Target, YtkA-like domain-containing protein from bacteria: MKVSVSFNIVLAAFFWVSGCGQKGEELGLKAETRSCPLYFPSENLCAEISWLKGPSADSPSQFAVFFWNKGTGSATGPLIDPISQVGAFLRMSCCGSISFPKIEKTSMGTYSVSEIRFTPGNWEVYIQLKNGEQVDKQFVKVQLDD

Starting minibinder: MELSKEEYRRNKERDKRLREILDERLREHVRASGGNISDEEYERIKNEMADLLWQMVAYNFSDEEIFELIFFQFFQ

Co-folded model of the target and the binder:
């Protein structure tokens, strides 16, 4: 299905990393450009969130976040530890509700964020790199229906 | 690494200062609302606010951000 890829499919593969779920499969020639779903300029790092549980408003959610050097790595490796302190928090877009889930490093360049308690609505899930007073953060949107 | 020790000390000092301000604001808010909450509920709110404050300080939120978010969540 993917040898028929056109110039537009390369662009779609870039967005594919950010919103993937429609798929089919993978190309043998690697025509895709590497994606950087979350970019952290402070350390020139890319990151990606991968849900292990949820996202859900009905039970605690959990994701892993992977970090790699922009241009030389990917979500599947080689991964690298940020020099900065890694944090995560959630904020409702509508109203400013905020919560701080549990975060722990699980392996090189990999952190687990757990005990995430959503309610229905629009949420922003932040990943933060902090080095002293410098804060670099990025987020993904999560929409949970009633 | 050991910058985190100096940062921890700085965070504790900032938390103490902001905590004093927020504790007073909570007392004023309860008084202005007619004072009809139990001692138990007052302590619950105070503890929740203190826990959230510490997290925001640890994440290096600005004073303005902290007041905005805590006021929204606890003071309407």
């Amino acid at each position: 299905m993917k040898v028929s890829v056109s110039f537009n499919i390369v662009l779609a593969a870039f967005f594919w990393v950010s919103g993937c779920g429609q798929k089919g499969e993978e190309l043998g020639l690697k025509a895709e450009t590497r994606s950087c779903p979350l970019y952290f300029p402070s350390e020139n790092l890319c990151a990606e969130i991968s849900w292990l549980k949820g996202p859900s408003a009905d039970s605690p959610s959990q994701f892993a976040v992977f970090f790699w050097n922009k241009g030389t790595g990917s979500a599947t490796g080689p991964l690298i530890d940020p020099i900065s302190q890694v944090g995560a928090f959630l904020r409702m877009s509508c109203c400013g509700s905020i919560s701080f889930p549990k975060i722990e490093k699980t392996s090189m360049g990999t952190y687990s964020v757990s005990e995430i308690r959503f309610t229905p609505g629009n949420w922003e899930v932040y990943i933060q790199l902090k080095n002293g007073e410098q804060v670099d953060k990025q987020f993904v949107k999560v929409q949970l229906d009633d | 690494m050991e910058l985190s020790k100096e940062e921890y000390r700085r965070n504790k000092e900032r938390d103490k200062r902001l905590r004093e301000i927020l504790d007073e604001r909570l007392r004023e808010h309860v008084r202005a609302s007619g004072g009809n909450i139990s001692d138990e509920e007052y302590e619950r709110i105070k503890n929740e606010m203190a826990d959230l404050l510490w997290q925001m300080v640890a994440y290096n939120f600005s004073d303005e951000e902290i007041f905005e978010l805590i006021f929204f969540q606890f003071f309407q």

All structures and binding effects described here were computed, and none was measured experimentally.

## Mutant 1

Glu7→Trp/Leu52→Phe/Gln55→Leu/Ala58→Val made predicted binding much weaker than for the starting design, which remained the incumbent. In that design, binder Glu7 in helix 1 formed a salt bridge with target Lys130. In helix 2, Leu52 lay against target Ile98 and Phe100, Gln55 against Phe100, and Ala58 grazed Lys130. The mutant could not be placed reliably on the target, leaving the cause unresolved.

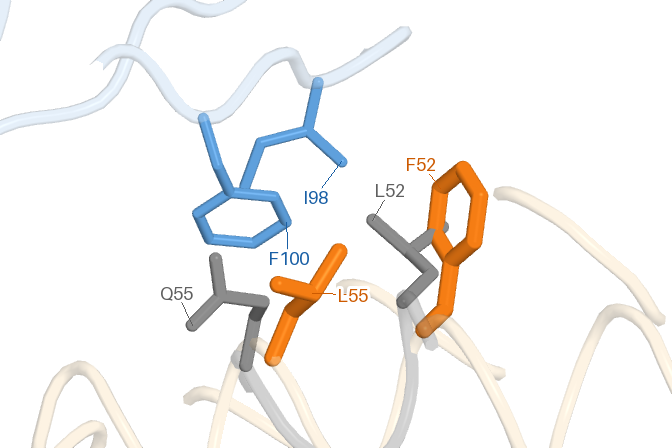
Leu52→Phe/Gln55→Leu near target Ile98 and Phe100, with old side chains gray, new ones orange and target residues blue. Throughout, dashed lines are the polar contacts of just the one model drawn; the text goes by what most predictions agree on, which may be fewer bonds.

## Mutant 2

Tyr59→Phe/Phe72→Tyr left predicted binding essentially unchanged and was not retained. At the end of binder helix 2, Phe59 lost the hydrogen bond to the backbone of target Ala88 but still covered Gly87, Ala88, Phe89 and Phe100 and kept its backbone hydrogen bond to Gln128. In helix 3, Tyr72 preserved contact with target Cys95 and Gly96. The ring at 59 may therefore matter more than its hydroxyl.

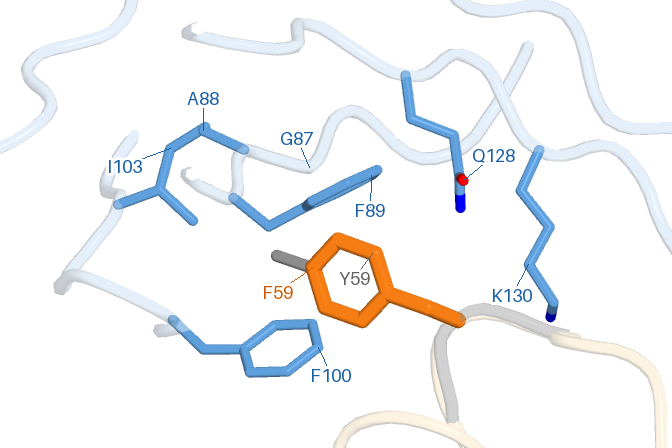
Tyr59→Phe beside target Gly87, Ala88, Phe89 and Phe100.

## Mutant 3

Leu52→Gln/Ala58→Gly/Asn60→Trp/Phe61→Tyr was predicted to impair binding severely and was discarded. In the incumbent's loop after helix 2, Asn60 met target Lys130 and Val135 and hydrogen-bonded to the Glu133 backbone, while Phe61 rested against Phe89, Ile98 and Phe100. No dependable complex emerged for the mutant. Polar groups at 52 and 61 may have suited that hydrophobic patch poorly.

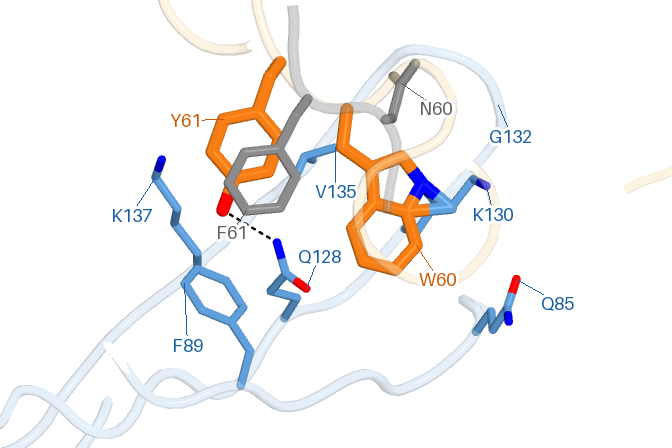
Asn60→Trp/Phe61→Tyr near target Phe89, Lys130 and Val135.

## Mutant 4

Leu52→Ile/Leu69→Met/Phe72→Gln/Gln73→Glu was expected to hurt binding, so the incumbent stood. Binder Ile52 lost target Ile98 and only brushed Phe100. In helix 3, Met69 contacted target Ile98 instead of Gly96, Gln72 exchanged ring packing for a hydrogen bond to the Cys95 backbone, and Glu73 bonded to Ser97. The new polar contacts apparently did not offset the lost packing.

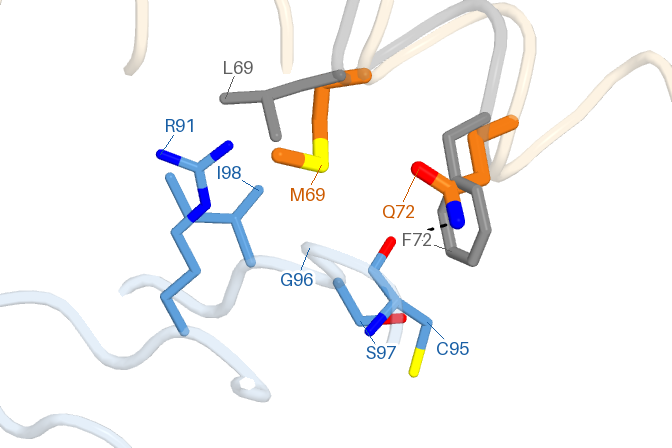
Leu69→Met/Phe72→Gln along target Cys95 to Ile98.

## Mutant 5

With Glu65→Arg/Leu69→Met, predicted binding was far weaker, and the pair was dropped. Binder Glu65 in helix 3 had lain at the edge of contact with target Lys137, and Leu69 against Gly96. Arginine may have been repelled by the lysine, although the mutant's position was too uncertain to confirm this.

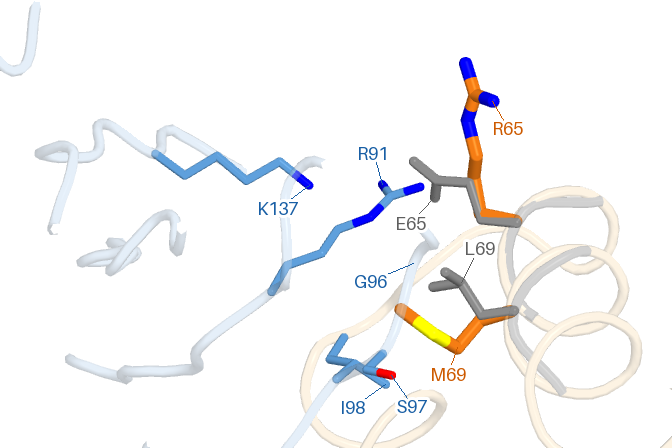
Glu65→Arg/Leu69→Met overlaid on the incumbent's pose near target Arg91, Gly96 and Lys137.

## Mutant 6

Leu69→Ile/Phe72→His had no appreciable predicted effect and was not adopted. Binder Ile69 contacted target Arg91 and Ile98 in place of Gly96. His72 stayed against target Cys95 and hydrogen-bonded to its backbone, but also left Gly96. Gains and losses may have balanced.

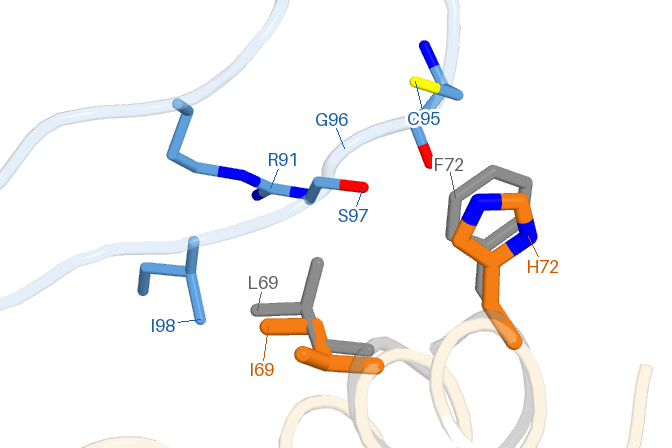
Leu69→Ile/Phe72→His near target Arg91, Cys95 and Ile98.

## Mutant 7

Glu7→Arg/Leu69→Ala/Phe72→Ala/Gln73→Phe was expected to hurt binding greatly and was rejected. Its arrangement on the target remained undefined. Arginine reversed the charge facing target Lys130, and the alanines removed side chains that had covered Cys95 and Gly96. Either could have contributed.

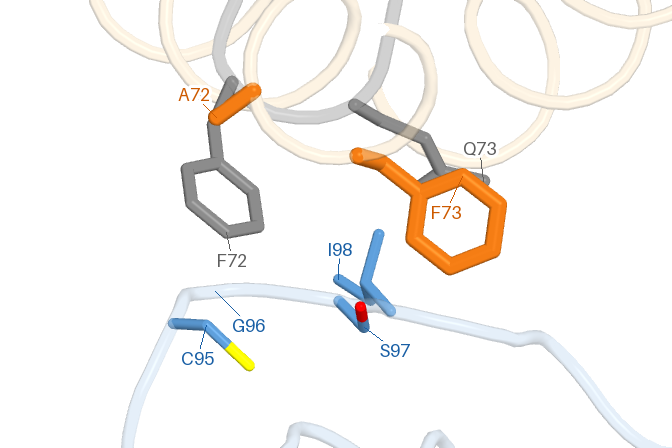
Phe72→Ala/Gln73→Phe overlaid on the incumbent's pose beside target Cys95 to Ile98.

## Mutant 8

Gln55→Tyr/Gln73→Asp gave weaker predicted binding and was set aside. Binder Tyr55 still lay against target Phe100, and Asp73, like the glutamine, only skimmed Ser97 and Ile98. These unchanged contacts did not explain the decline.

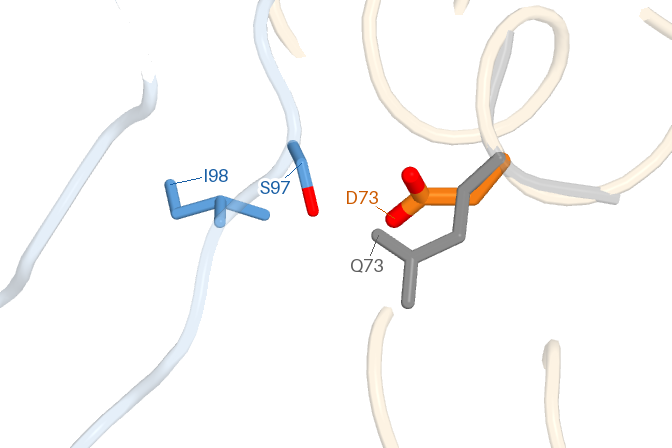
Gln73→Asp near target Ser97 and Ile98.

## Mutant 9

Glu7→Met/Leu52→Tyr/Tyr59→Phe/Phe61→Tyr was predicted to impair binding strongly, leaving the incumbent in place. No reliable bound structure was obtained. Binder Phe59 had been tolerated in mutant 2, so likelier causes were the lost charge opposite target Lys130 or the tyrosines introduced beside Ile98 and Phe100.

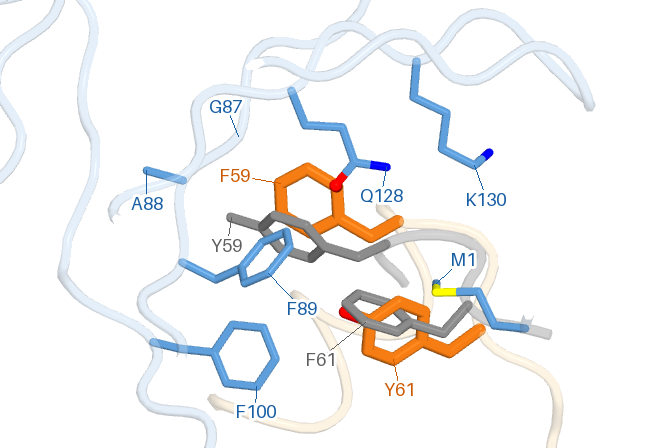
Tyr59→Phe/Phe61→Tyr near target Phe89, Phe100 and Gln128.

## Mutant 10

Glu2→Lys/Asp51→Tyr/Gln55→Lys/Phe72→Leu was predicted to improve binding and became the incumbent. Binder Lys2, near the N-terminus, made no persistent target contact. In helix 2, Tyr51 just reached target Phe100, which aspartate had not, and Lys55 kept the contact with that ring, plausibly through its aliphatic stem. Leu72 touched target Cys95 and Gly96 more lightly than phenylalanine had. These modest changes did not identify the source of the gain.

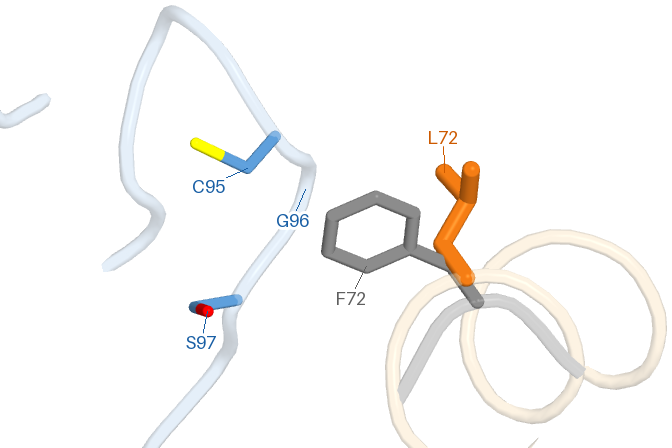
Phe72→Leu beside target Cys95, Gly96 and Ser97.

## Mutant 11

Leu69→Ile/Gln73→Arg made predicted binding stronger than the new incumbent's, and both substitutions were carried forward. Binder Leu69 had by then been contacting target Arg91 and Gly96, and isoleucine added Ile98. Arg73 gave up the glutamine's hydrogen bond to the target Ile98 backbone and settled against Gly96, while binder Met56 also reached Ile98. Fuller burial of that hydrophobic residue may have outweighed the lost bond.

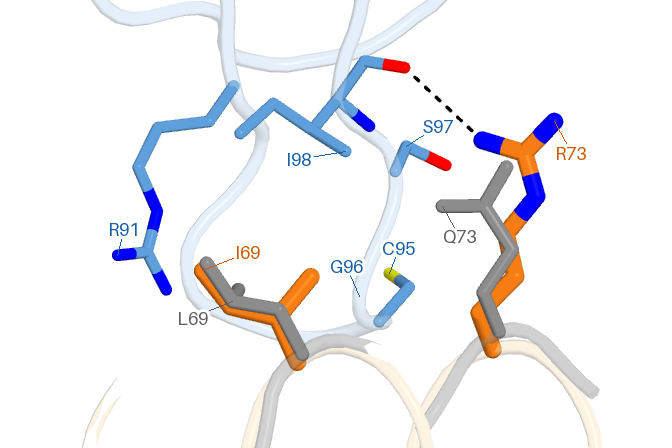
Leu69→Ile/Gln73→Arg near target Arg91, Gly96 and Ile98.

## Mutant 12

Arg19→Lys/Ala32→Ser neither helped nor hurt predicted binding appreciably and was not kept. Both substitutions were conservative and lay in binder helix 1, without lasting target contact before or after.

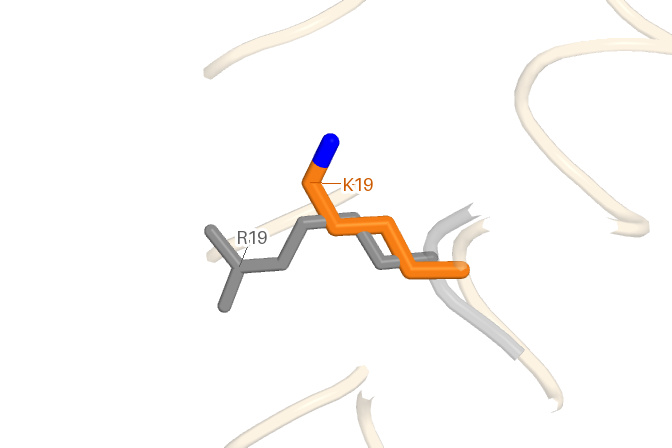
Arg19→Lys, with no target residue close enough to be drawn.

## Mutant 13

For Glu7→Ala/Lys55→Ser/Phe61→Tyr/Glu65→Asp, predicted binding was much weaker, and the incumbent was retained. The mutant had no well-defined placement. Alanine could not form the salt bridge to target Lys130, and aspartate may have been too short for the one binder Glu65 now made with Lys137. Side chains contacting target Phe89, Ile98 and Phe100 changed as well, so no single cause could be assigned.

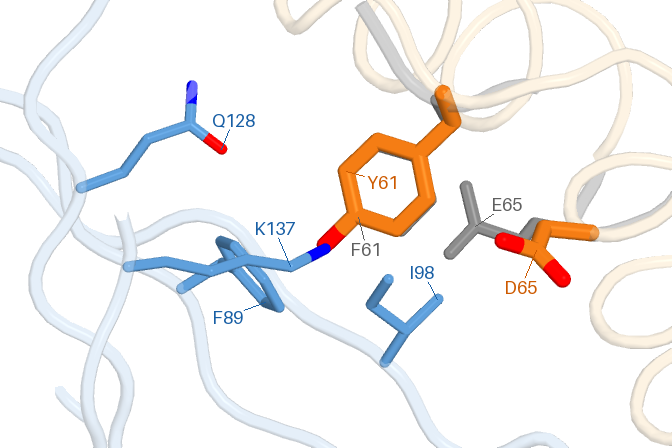
Phe61→Tyr/Glu65→Asp overlaid on the incumbent's pose near target Phe89, Ile98 and Lys137.

## Mutant 14

Tyr51→Phe/Leu52→Met/Leu72→His/Arg73→His was expected to hurt binding badly and was discarded. Binder Phe51 and Met52 both lost target Phe100, although Met52 kept Ile98. His72 moved from target Gly96 to Cys95, bonding to its backbone, and His73 disengaged. Binder Met56 also lost target Ile98, and Glu65 its salt bridge with Lys137, suggesting a broadly loosened interface.

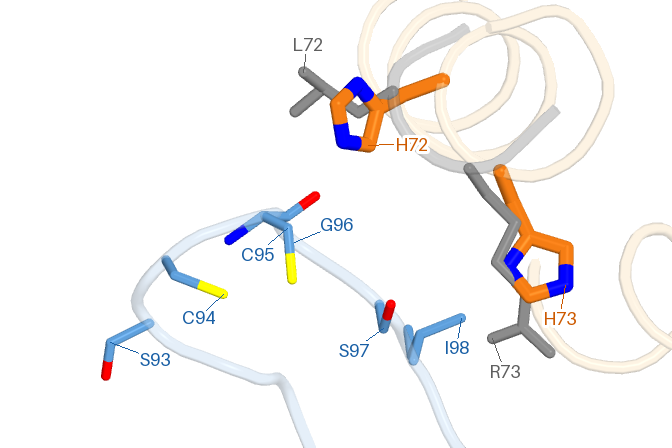
Leu72→His/Arg73→His along target Ser93 to Ile98.

## Mutant 15

Val57→Leu/Ala58→Glu was predicted to improve binding and replaced the incumbent. Binder position 57 in helix 2 stayed out of steady contact. Glu58 formed a hydrogen bond through its backbone to target Lys130, which alanine had only grazed, and binder Arg10 gained a salt bridge with target Glu133. The added polar contacts offered a plausible explanation, but neither substitution was tested alone.

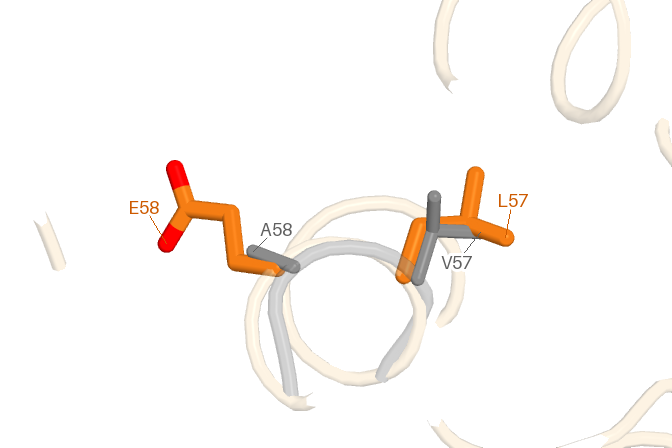
Val57→Leu/Ala58→Glu, with no target residue close enough to be drawn.

## Mutant 16

Lys55→His/Tyr59→His weakened predicted binding and was not adopted. Binder His55 still met target Phe100. His59 kept the hydrogen bonds to target Ala88 and Gln128 but no longer covered Gly87 and Ala88, while binder Asn60 gained a hydrogen bond to Lys130. Together with mutant 2, this suggested that coverage by a larger ring counted for more than the Ala88 bond.

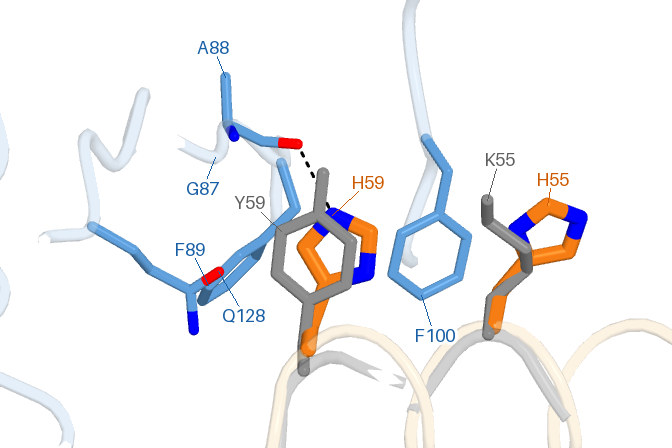
Lys55→His/Tyr59→His near target Gly87, Ala88, Phe89 and Phe100.

## Mutant 17

Tyr51→Phe/Phe61→Tyr was predicted to impair binding sharply and was rejected. Binder Phe51 lost its marginal contact with target Phe100, and Tyr61 kept Phe89 but lost Ile98. A hydroxyl may fit poorly against this nonpolar surface, consistent with every Tyr61 mutant. However, Phe51 had also accompanied a large decline in mutant 14 and could not be excluded.

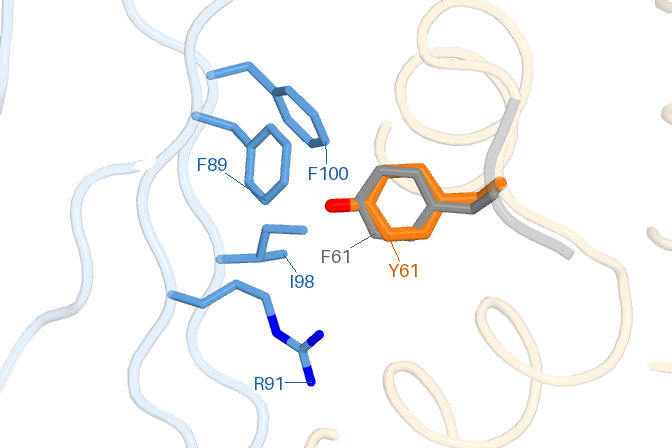
Phe61→Tyr among target Phe89, Arg91, Ile98 and Phe100.

## Mutant 18

Glu7→Leu/Tyr51→Glu/Tyr59→Asp/Glu65→Asp yielded far weaker predicted binding and was dropped. The bound geometry could not be established. Aspartate at binder position 59 put a small charged group where a ring had covered target Gly87 to Phe89 and Phe100, a probable mismatch. The partners of target Lys130 and Lys137 were altered too.

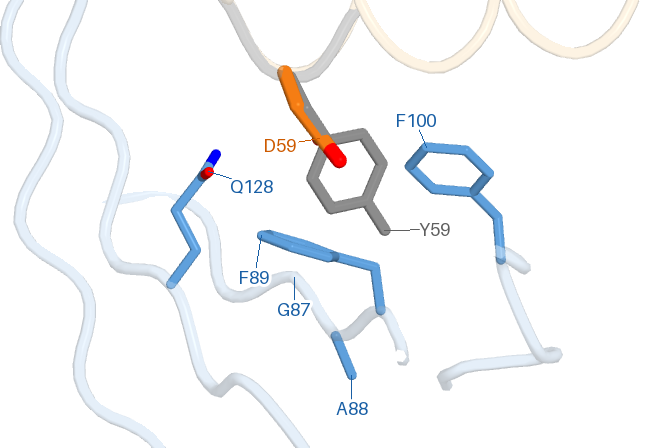
Tyr59→Asp overlaid on the incumbent's pose near target Ala88, Phe89 and Phe100.

## Mutant 19

Glu7→Lys/Leu72→Val was expected to hurt binding, and the incumbent stood. Binder Lys7 lost the salt bridge to target Lys130, presumably because like charges repel, and Val72 contacted Cys95 instead of Gly96. Binder Leu52 also lost target Ile98, Arg73 lost Gly96, and Lys2 lost a backbone hydrogen bond it had acquired to Gln85.

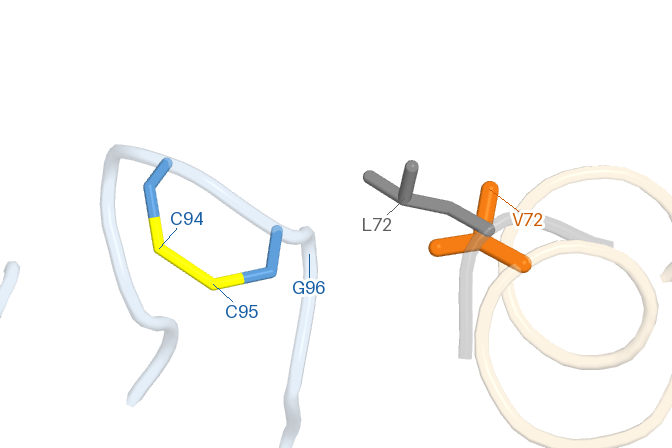
Glu7→Lys's companion substitution, Leu72→Val, beside target Cys94, Cys95 and Gly96.

## Final design and target preferences

Mutant 15 was the best design, with a confidently modelled interface and much stronger predicted binding than the start. It carried Glu2→Lys/Asp51→Tyr/Gln55→Lys/Val57→Leu/Ala58→Glu/Leu69→Ile/Phe72→Leu/Gln73→Arg.

Final sequence: MKLSKEEYRRNKERDKRLREILDERLREHVRASGGNISDEEYERIKNEMAYLLWKMLEYNFSDEEIFEIIFLRFFQ

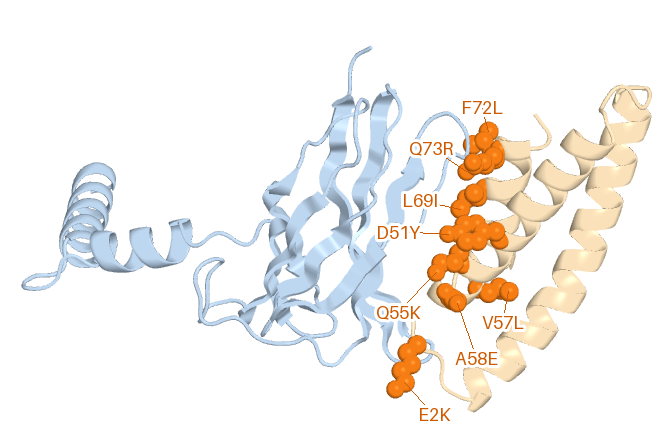
The final complex, with the target pale blue, the binder pale orange and side chains that differ from the start as orange spheres.

Because substitutions were always combined, individual preferences remained inferences. The predictions favored close, largely nonpolar coverage of target Phe89, Ile98 and Phe100 by binder Leu52, Met56, Phe61 and a six-membered aromatic ring at 59, with Lys55 alongside. Against target Arg91, Gly96 and Ile98, they favored binder Ile69, Leu72 and Arg73, although position 72 also tolerated several rings in the starting background. Around this core they favored complementary charges, with binder Glu7 facing target Lys130, Glu65 facing Lys137 and Arg10 facing Glu133, supported by the backbone bond from Glu58 to Lys130.

The predictions disfavored every mutant that replaced binder Glu7, Leu52 or Glu65, put tyrosine at 61, or put histidine or aspartate at 59. Added hydrogen bonds did not appear to compensate for lost hydrophobic contact.